Client: The target is a secretion system C-terminal sorting domain-containing protein from Ignavibacteria.

Target sequence: MTFPEDPLVDVKDDISSEYDYFLFQNYPNPFNPITTIKYSIKHSGFVSLKVFDILGREIASLVSDVQPEGNHSYIFDGQNLTSGVYFISLTVEGIVISSKMIVAK

Starting minibinder: MSEEDKKRRKFMMRMLKETLEALAEVFKAKGLSDKDLKEFKKQFKEVSELLKDENPDFEKIAKRAEDVIEKYDKKVN

Here is the predicted structure of the unmutated complex.
Amino acid sequence: MTFPEDPLVDVKDDISSEYDYFLFQNYPNPFNPITTIKYSIKHSGFVSLKVFDILGREIASLVSDVQPEGNHSYIFDGQNLTSGVYFISLTVEGIVISSKMIVAK
Amino acid sequence: MSEEDKKRRKFMMRMLKETLEALAEVFKAKGLSDKDLKEFKKQFKEVSELLKDENPDFEKIAKRAEDVIEKYDKKVN
């Protein structure tokens, strides 16, 4: 069983990291049942976008393929999720960026 | 308790705290009474305290947290 690090500690973030890759706060947030997750990548590369629950378990793999540089959107349907806080993880070029989202039925 | 379990406890404690804070605001905005909001917070905190057990059952604790949430979701929807 894989258990992610603390979301606030897992993010590699320095003064310059945001100009290359960015994970935007999902909108709407809180949401029921649909939200849009946006991210930005500076270089074409393999992107992994995943959702984790309060146990740190992967509950969804939203994107897992090569993406071109630029801005991207994913429409996420949380219809089967219990209300609560979930963790979005963007991985690209070995960099992990995390955000929290709130399902509010 | 293994090092992996200690990390899971820490992660889950943080997630439950944030869930309580977020859902308390949502339920209040949806018109949950002050009495029911207080009881929701009490019941949710009681579930979170189970994480302090020497060998917590994380899956059972998560399920109980979900049950408390579902109870109050039904009251406001």
């Amino acid at each position: 069983m894989t258990f992610p690090e603390d979301p606030l500690v897992d993010v590699k973030d320095d003064i310059s990291s945001e100009y290359d890759y960015f994970l935007f706060q999902n909108y709407p947030n809180p949401f029921n049942p649909i939200t849009t997750i946006k991210y930005s990548i500076k270089h074409s590369g393999f992107v992994s976008l995943k959702v984790f629950d309060i146990l740190g378990r992967e509950i969804a793999s939203l994107v897992s393929d090569v993406q071109p540089e630029g801005n991207h959107s994913y429409i996420f349907d949380g219809q089967n999720l219990t209300s609560g806080v979930y963790f979005i993880s963007l991985t690209v070029e070995g960099i992990v960026i995390s955000s929290k989202m709130i399902v509010a039925k | 308790m293994s090092e992996e379990d200690k990390k899971r406890r820490k992660f889950m404690m943080r997630m439950l705290k944030e869930t309580l804070e977020a859902l308390a605001e949502v339920f209040k905005a949806k018109g949950l009474s002050d009495k029911d909001l207080k009881e929701f917070k009490k019941q949710f905190k009681e579930v979170s305290e189970l994480l302090k057990d020497e060998n917590p059952d994380f899956e059972k604790i998560a399920k109980r947290a979900e049950d408390v949430i579902e109870k109050y979701d039904k009251k406001v929807n």

Consultant: All structures and binding effects here are model predictions, and experiments might show otherwise.

Client: The first trial is Arg8Trp/Met15Leu, in the binder's first helix. Arg8 rests against the target's Met1, and Met15 against its Ile54, Val85 and Tyr86. What happens?

Consultant: Predicted affinity decreases sharply, and no reliable bound arrangement emerges. Branched leucine may fit that hydrophobic patch less well than flexible methionine, but either substitution could be responsible.

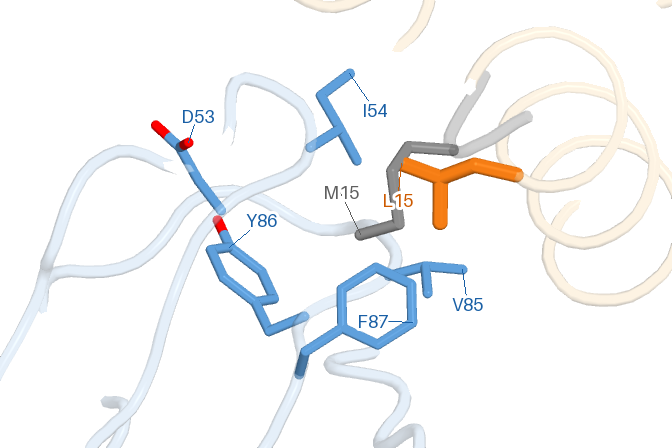
Met15Leu near target Ile54, Val85 and Tyr86, with the old side chain gray, the new one orange and target residues blue. Here and below, any dashes link polar atoms that lie close in one sampled model; some don't hold up in repeat predictions, and the text doesn't count them.

Client: What about Arg8Ile/Ala22Leu? Ala22, also in the first helix, touches target Ile102.

Consultant: This is a much poorer predicted binder, with no dependable placement. Isoleucine lacks arginine's reach and charge, and leucine might crowd Ile102, though the effects cannot be separated.

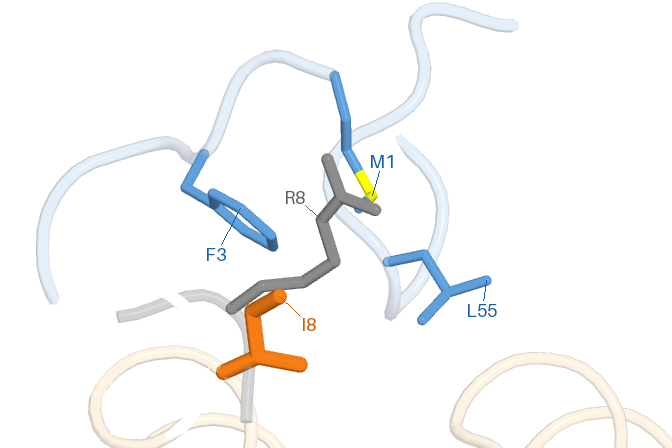
Arg8Ile beside target Met1, Phe3 and Leu55.

Client: And Leu23Glu? That first-helix leucine lies against target Ser83.

Consultant: It is expected to hurt badly. The complex becomes uncertain, perhaps because a charge is costly where a nonpolar side chain lay against the target.

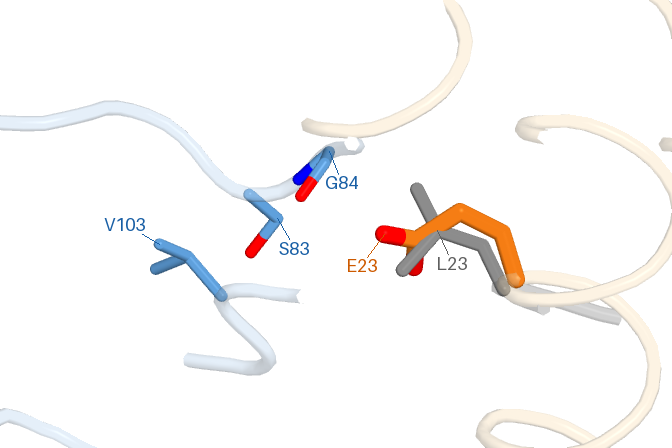
Leu23Glu with target Ser83, Gly84 and Val103.

Client: Next is Phe11Trp, in the same helix. Phe11 contacts the target's Phe3, Pro7, Ile54, Leu55 and Gly56.

Consultant: Predicted affinity increases, and this becomes the baseline. Tryptophan keeps most of that packing, loses Pro7, reaches target Pro4 and Phe87, and hydrogen-bonds to the backbone of Asp53 and Ile54. Its larger ring probably fills the site better, while offering an NH that phenylalanine lacks.

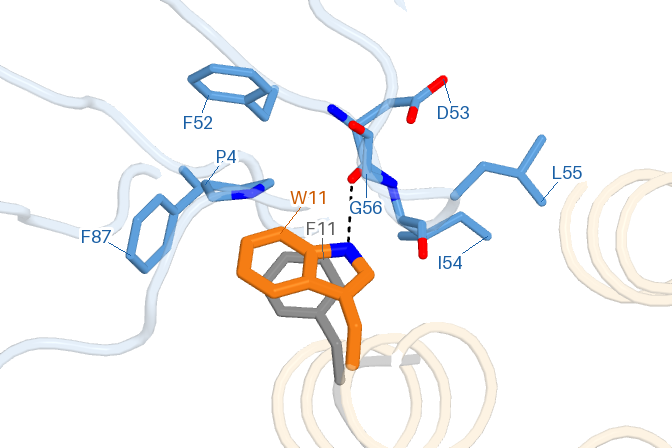
Phe11Trp among target Pro4, Asp53, Ile54, Leu55 and Phe87.

Client: How does Arg8Lys/Ala62Arg compare? Arg8 now touches target Phe3 and hydrogen-bonds to the Leu55 backbone. Ala62, in the binder's third helix, meets target Ile54 and Leu55.

Consultant: The pair is predicted to impair binding severely. Lys8 touches target Met1 and Phe3 but loses the hydrogen bond. Arg62 keeps alanine's contacts while bringing positive charge near target Arg57. Both could contribute, despite a salt bridge gained between binder Glu59 and Arg57.

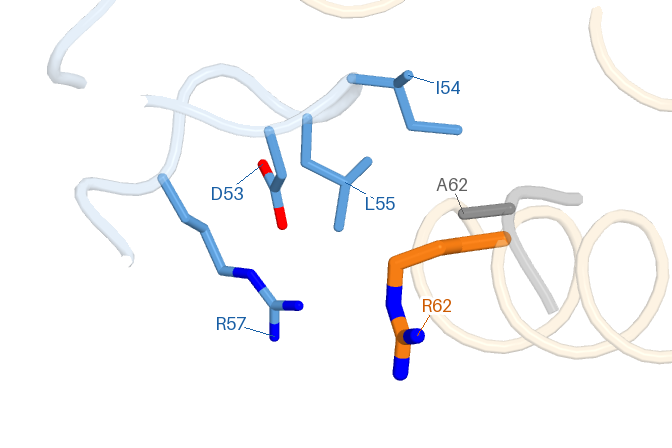
Ala62Arg near target Ile54, Leu55 and Arg57.

Client: What of Leu23Gln/Ile69Leu? Leu23 sits against target Ser83 and Gly84, and third-helix Ile69 against Ser83.

Consultant: Predicted affinity decreases greatly. Gln23 retains Gly84 and hydrogen-bonds to the target's Val103 backbone, but leaves Ser83, which Leu69 only grazes. The new bond apparently cannot make up for poorer packing around that serine.

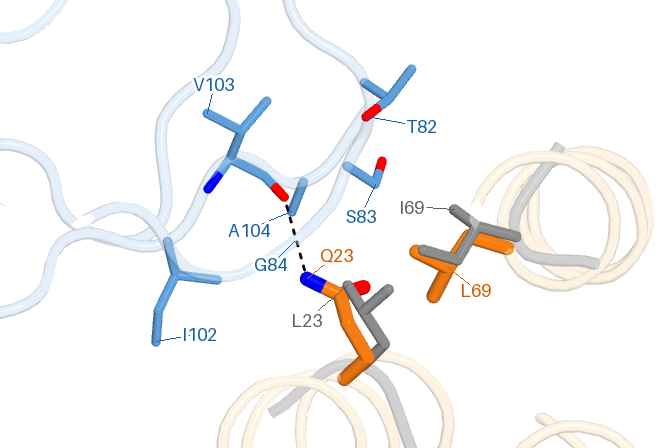
Leu23Gln/Ile69Leu around target Ser83, Gly84 and Val103.

Client: Suppose Arg8Lys comes alone, replacing the arginine that meets target Phe3 and the Leu55 backbone?

Consultant: It is expected to reduce affinity. Lysine preserves the charge and the Phe3 contact but not the hydrogen bond, so arginine's longer reach and guanidinium group seem to matter. The drop is smaller than with Arg8Lys/Ala62Arg, suggesting that Arg62 adds its own penalty.

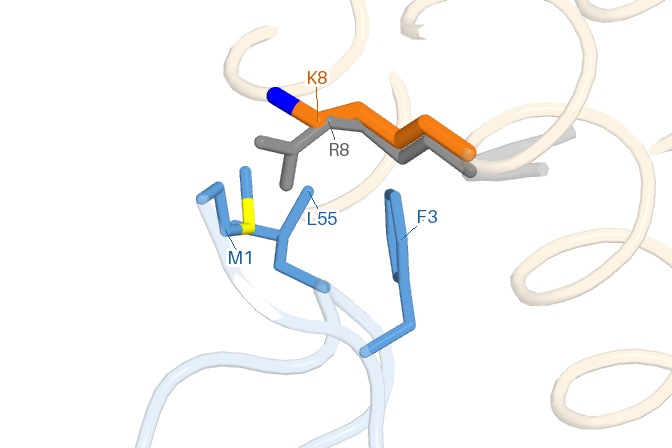
Arg8Lys with target Met1, Phe3 and Leu55.

Client: Then Met12Ala/Glu66Gln? First-helix Met12 leans on target Leu55, and third-helix Glu66 on target Thr82.

Consultant: That makes a poorer predicted binder. Gln66 still meets Thr82, whereas Ala12 loses Leu55 and merely brushes target Ile54. Lost hydrophobic packing is plausible, although removing Glu66's charge may also count.

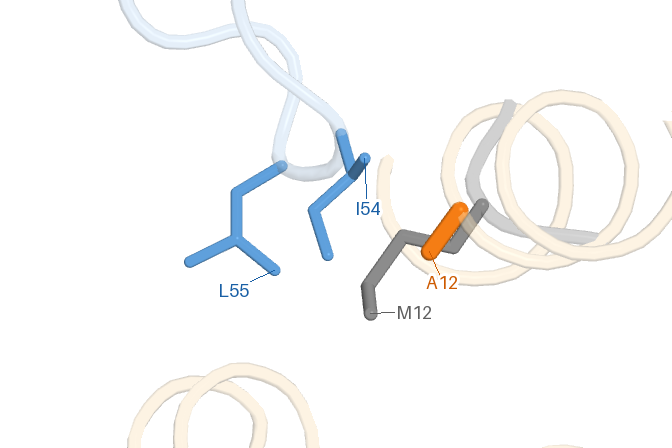
Met12Ala beside target Ile54 and Leu55.

Client: How about Val26Phe/Ala62Met? Val26, in the first helix, touches target Ala104, while Ala62 faces Ile54 and Leu55.

Consultant: Together they are expected to hurt considerably, leaving no trustworthy binding geometry. Both add bulk where smaller residues already reach the target, so crowding at either site is possible.

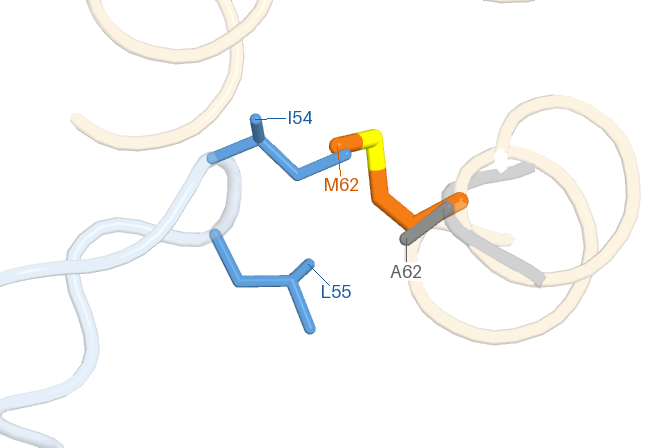
Ala62Met, laid onto the earlier design's pose, with target Ile54 and Leu55.

Client: And Glu4Asn/Met15Lys? Glu4, early in the first helix, skims target Met1 and Phe3, while Met15 covers Ile54, Val85 and Tyr86.

Consultant: Predicted affinity decreases steeply, and the binder's position is unresolved. Placing lysine's charge on a hydrophobic patch is the likelier cause, though Asn4 is not ruled out.

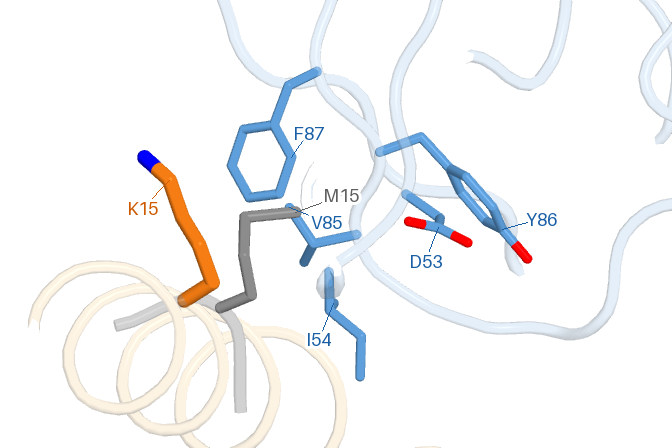
Met15Lys near target Ile54, Val85 and Tyr86.

Client: What does Asp73Pro do? This third-helix aspartate hydrogen-bonds to target Ser83.

Consultant: It is predicted to impair binding heavily. Proline makes no lasting target contact. The binder's Thr19 also loses its hydrogen bond to the target's Val85 backbone, Leu23 leaves Ser83, and Val26 leaves Ala104. Besides removing the bond to Ser83, proline may distort the helix and disturb its neighbor.

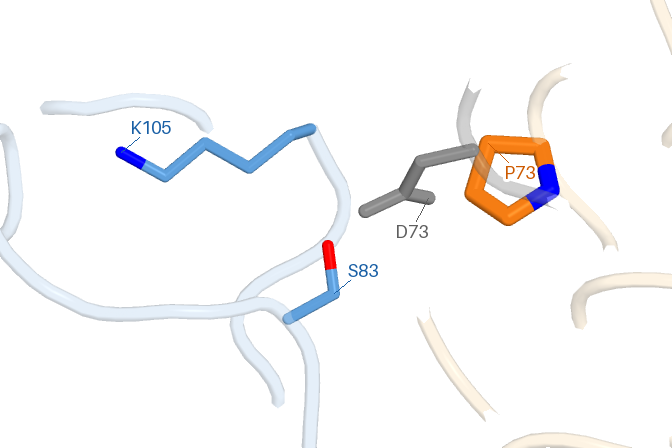
Asp73Pro with target Ser83 and Lys105.

Client: Now Ala62Phe by itself, at the alanine against target Ile54 and Leu55?

Consultant: It is a far poorer predicted binder. The ring touches both, plus target Arg57, but binder Trp11 loses its bond to the Asp53 backbone and Met15 loses Tyr86. Bulk here probably shifts the binder, which would fit the arginine and methionine variants too.

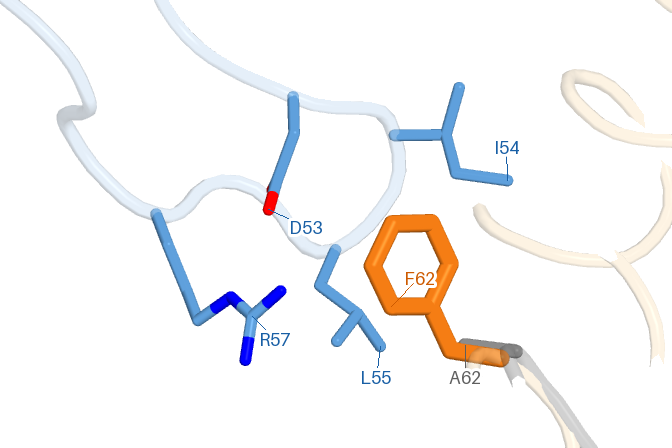
Ala62Phe beside target Ile54, Leu55 and Arg57.

Client: What about Asp73Asn, again replacing the hydrogen-bond partner of target Ser83?

Consultant: Despite the similar shape, predicted affinity decreases markedly. Asparagine rests on target Lys105 and no longer bonds to Ser83. Since proline loses that bond as well, the carboxylate appears important as an acceptor.

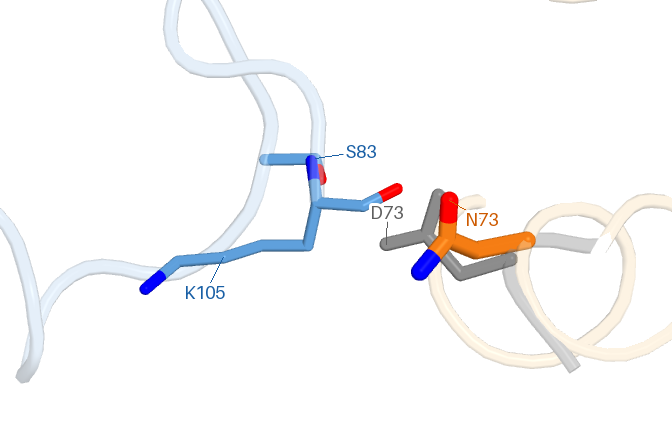
Asp73Asn near target Ser83 and Lys105.

Client: Next comes Arg14Tyr/Lys30Arg, both in the first helix. Arg14 forms a salt bridge with target Asp6 and lies near positively charged Lys100. Lys30 hydrogen-bonds to the target's Lys105 backbone.

Consultant: The pair is expected to enhance affinity and joins Trp11 in the baseline. Tyr14 gives up the salt bridge but packs against target Pro7, Leu8 and Lys100, hydrogen-bonding to that lysine. Arg30 touches target Ala104 and bonds to the backbone of both Ala104 and Lys105. Relieved repulsion, aromatic packing and added hydrogen bonding could all help, and neither substitution can take sole credit.

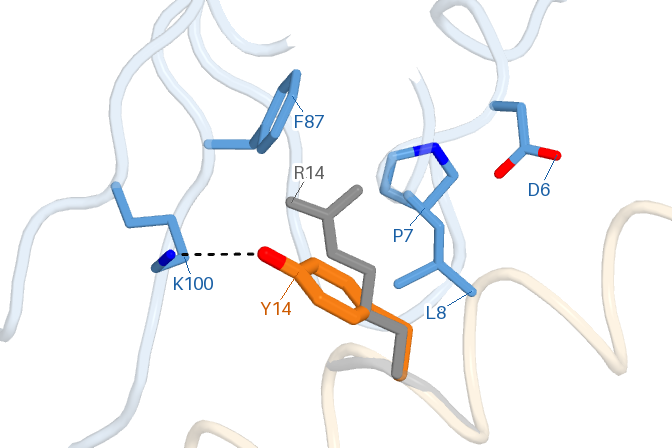
Arg14Tyr among target Asp6, Pro7, Leu8 and Lys100.

Client: And Glu21Asp/Arg64Lys, in the first and third helices? Neither original residue consistently touches the target.

Consultant: Predicted affinity is essentially unchanged, so the baseline stays. The replacements keep their charges and also stay clear of the target, which probably explains the tolerance.

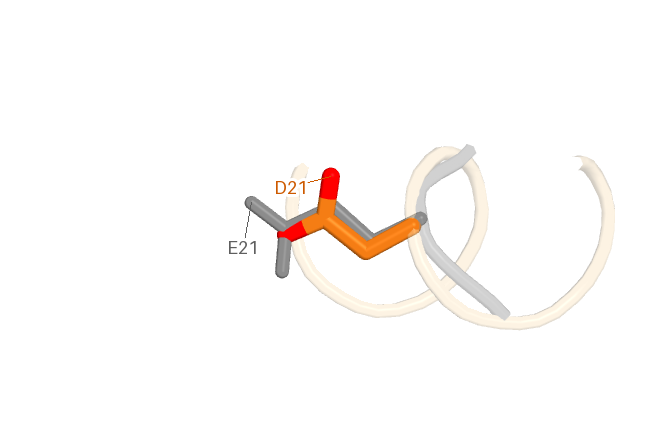
Glu21Asp, with no target residue close enough to draw.

Client: What about Arg8Glu/Trp11Glu? Arg8 meets target Phe3 and the Leu55 backbone. Trp11 nestles among target Pro4, Pro7, Phe52, Leu55, Gly56 and Phe87, bonding to the Asp53 and Ile54 backbone.

Consultant: This is expected to reduce affinity drastically, and no convincing complex forms. Glutamate cannot donate the hydrogen bonds either residue supplied, and at position 11 it would put charge in a largely hydrophobic site.

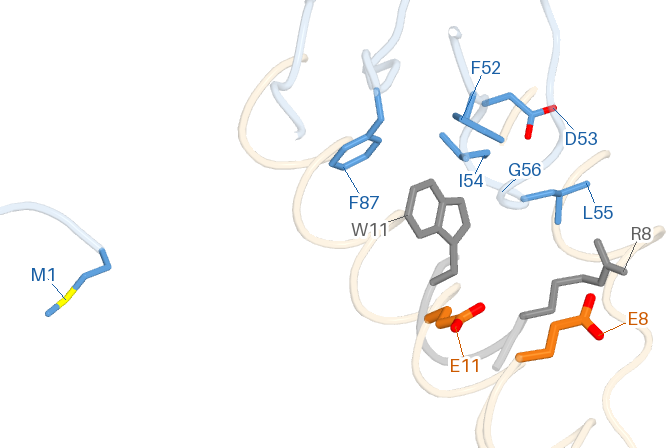
Arg8Glu/Trp11Glu near target Asp53, Ile54, Leu55 and Phe87.

Client: Which design comes out best overall?

Consultant: The one carrying Phe11Trp/Arg14Tyr/Lys30Arg, a much better predicted binder than the start, with a confidently modelled interface.

Final sequence: MSEEDKKRRKWMMYMLKETLEALAEVFKARGLSDKDLKEFKKQFKEVSELLKDENPDFEKIAKRAEDVIEKYDKKVN

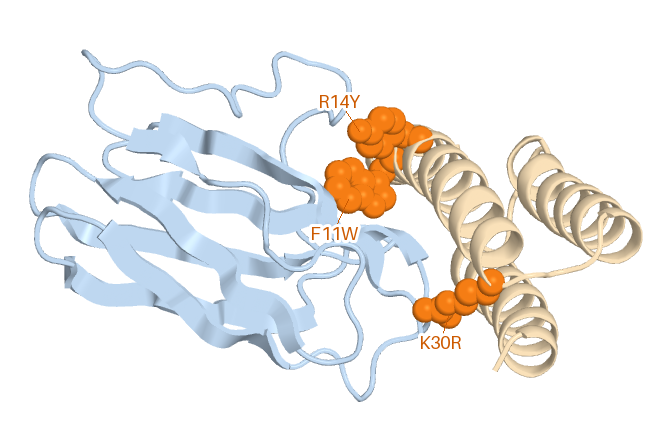
The final complex, with the target pale blue, the binder pale orange and side chains that differ from the start as orange spheres.

Client: So what does this target want from a binder?

Consultant: The predictions favor a first helix that combines hydrophobic packing with hydrogen bonds to the target's backbone. Tryptophan suits binder position 11, by the target's Asp53 to Gly56 loop, and arginine beats lysine at 8. Tyr14 and Arg30 are favored as a pair. Met12, Met15 and Leu23 supply nonpolar packing, though only position 23 is varied alone. Binder Glu18 and Thr19 contribute a salt bridge to target Lys100 and a bond to the Val85 backbone, but neither is varied.

In the third helix, the predictions favor small alanine at 62 and aspartate at 73 for target Ser83. They argue against bulk at 62, polar replacements at 23, and proline or asparagine at 73. Less certainly, they discourage charge at 11 or 15 and larger residues at 22 or 26. Conservative substitutions at 21 and 64, away from the target, appear to make little difference.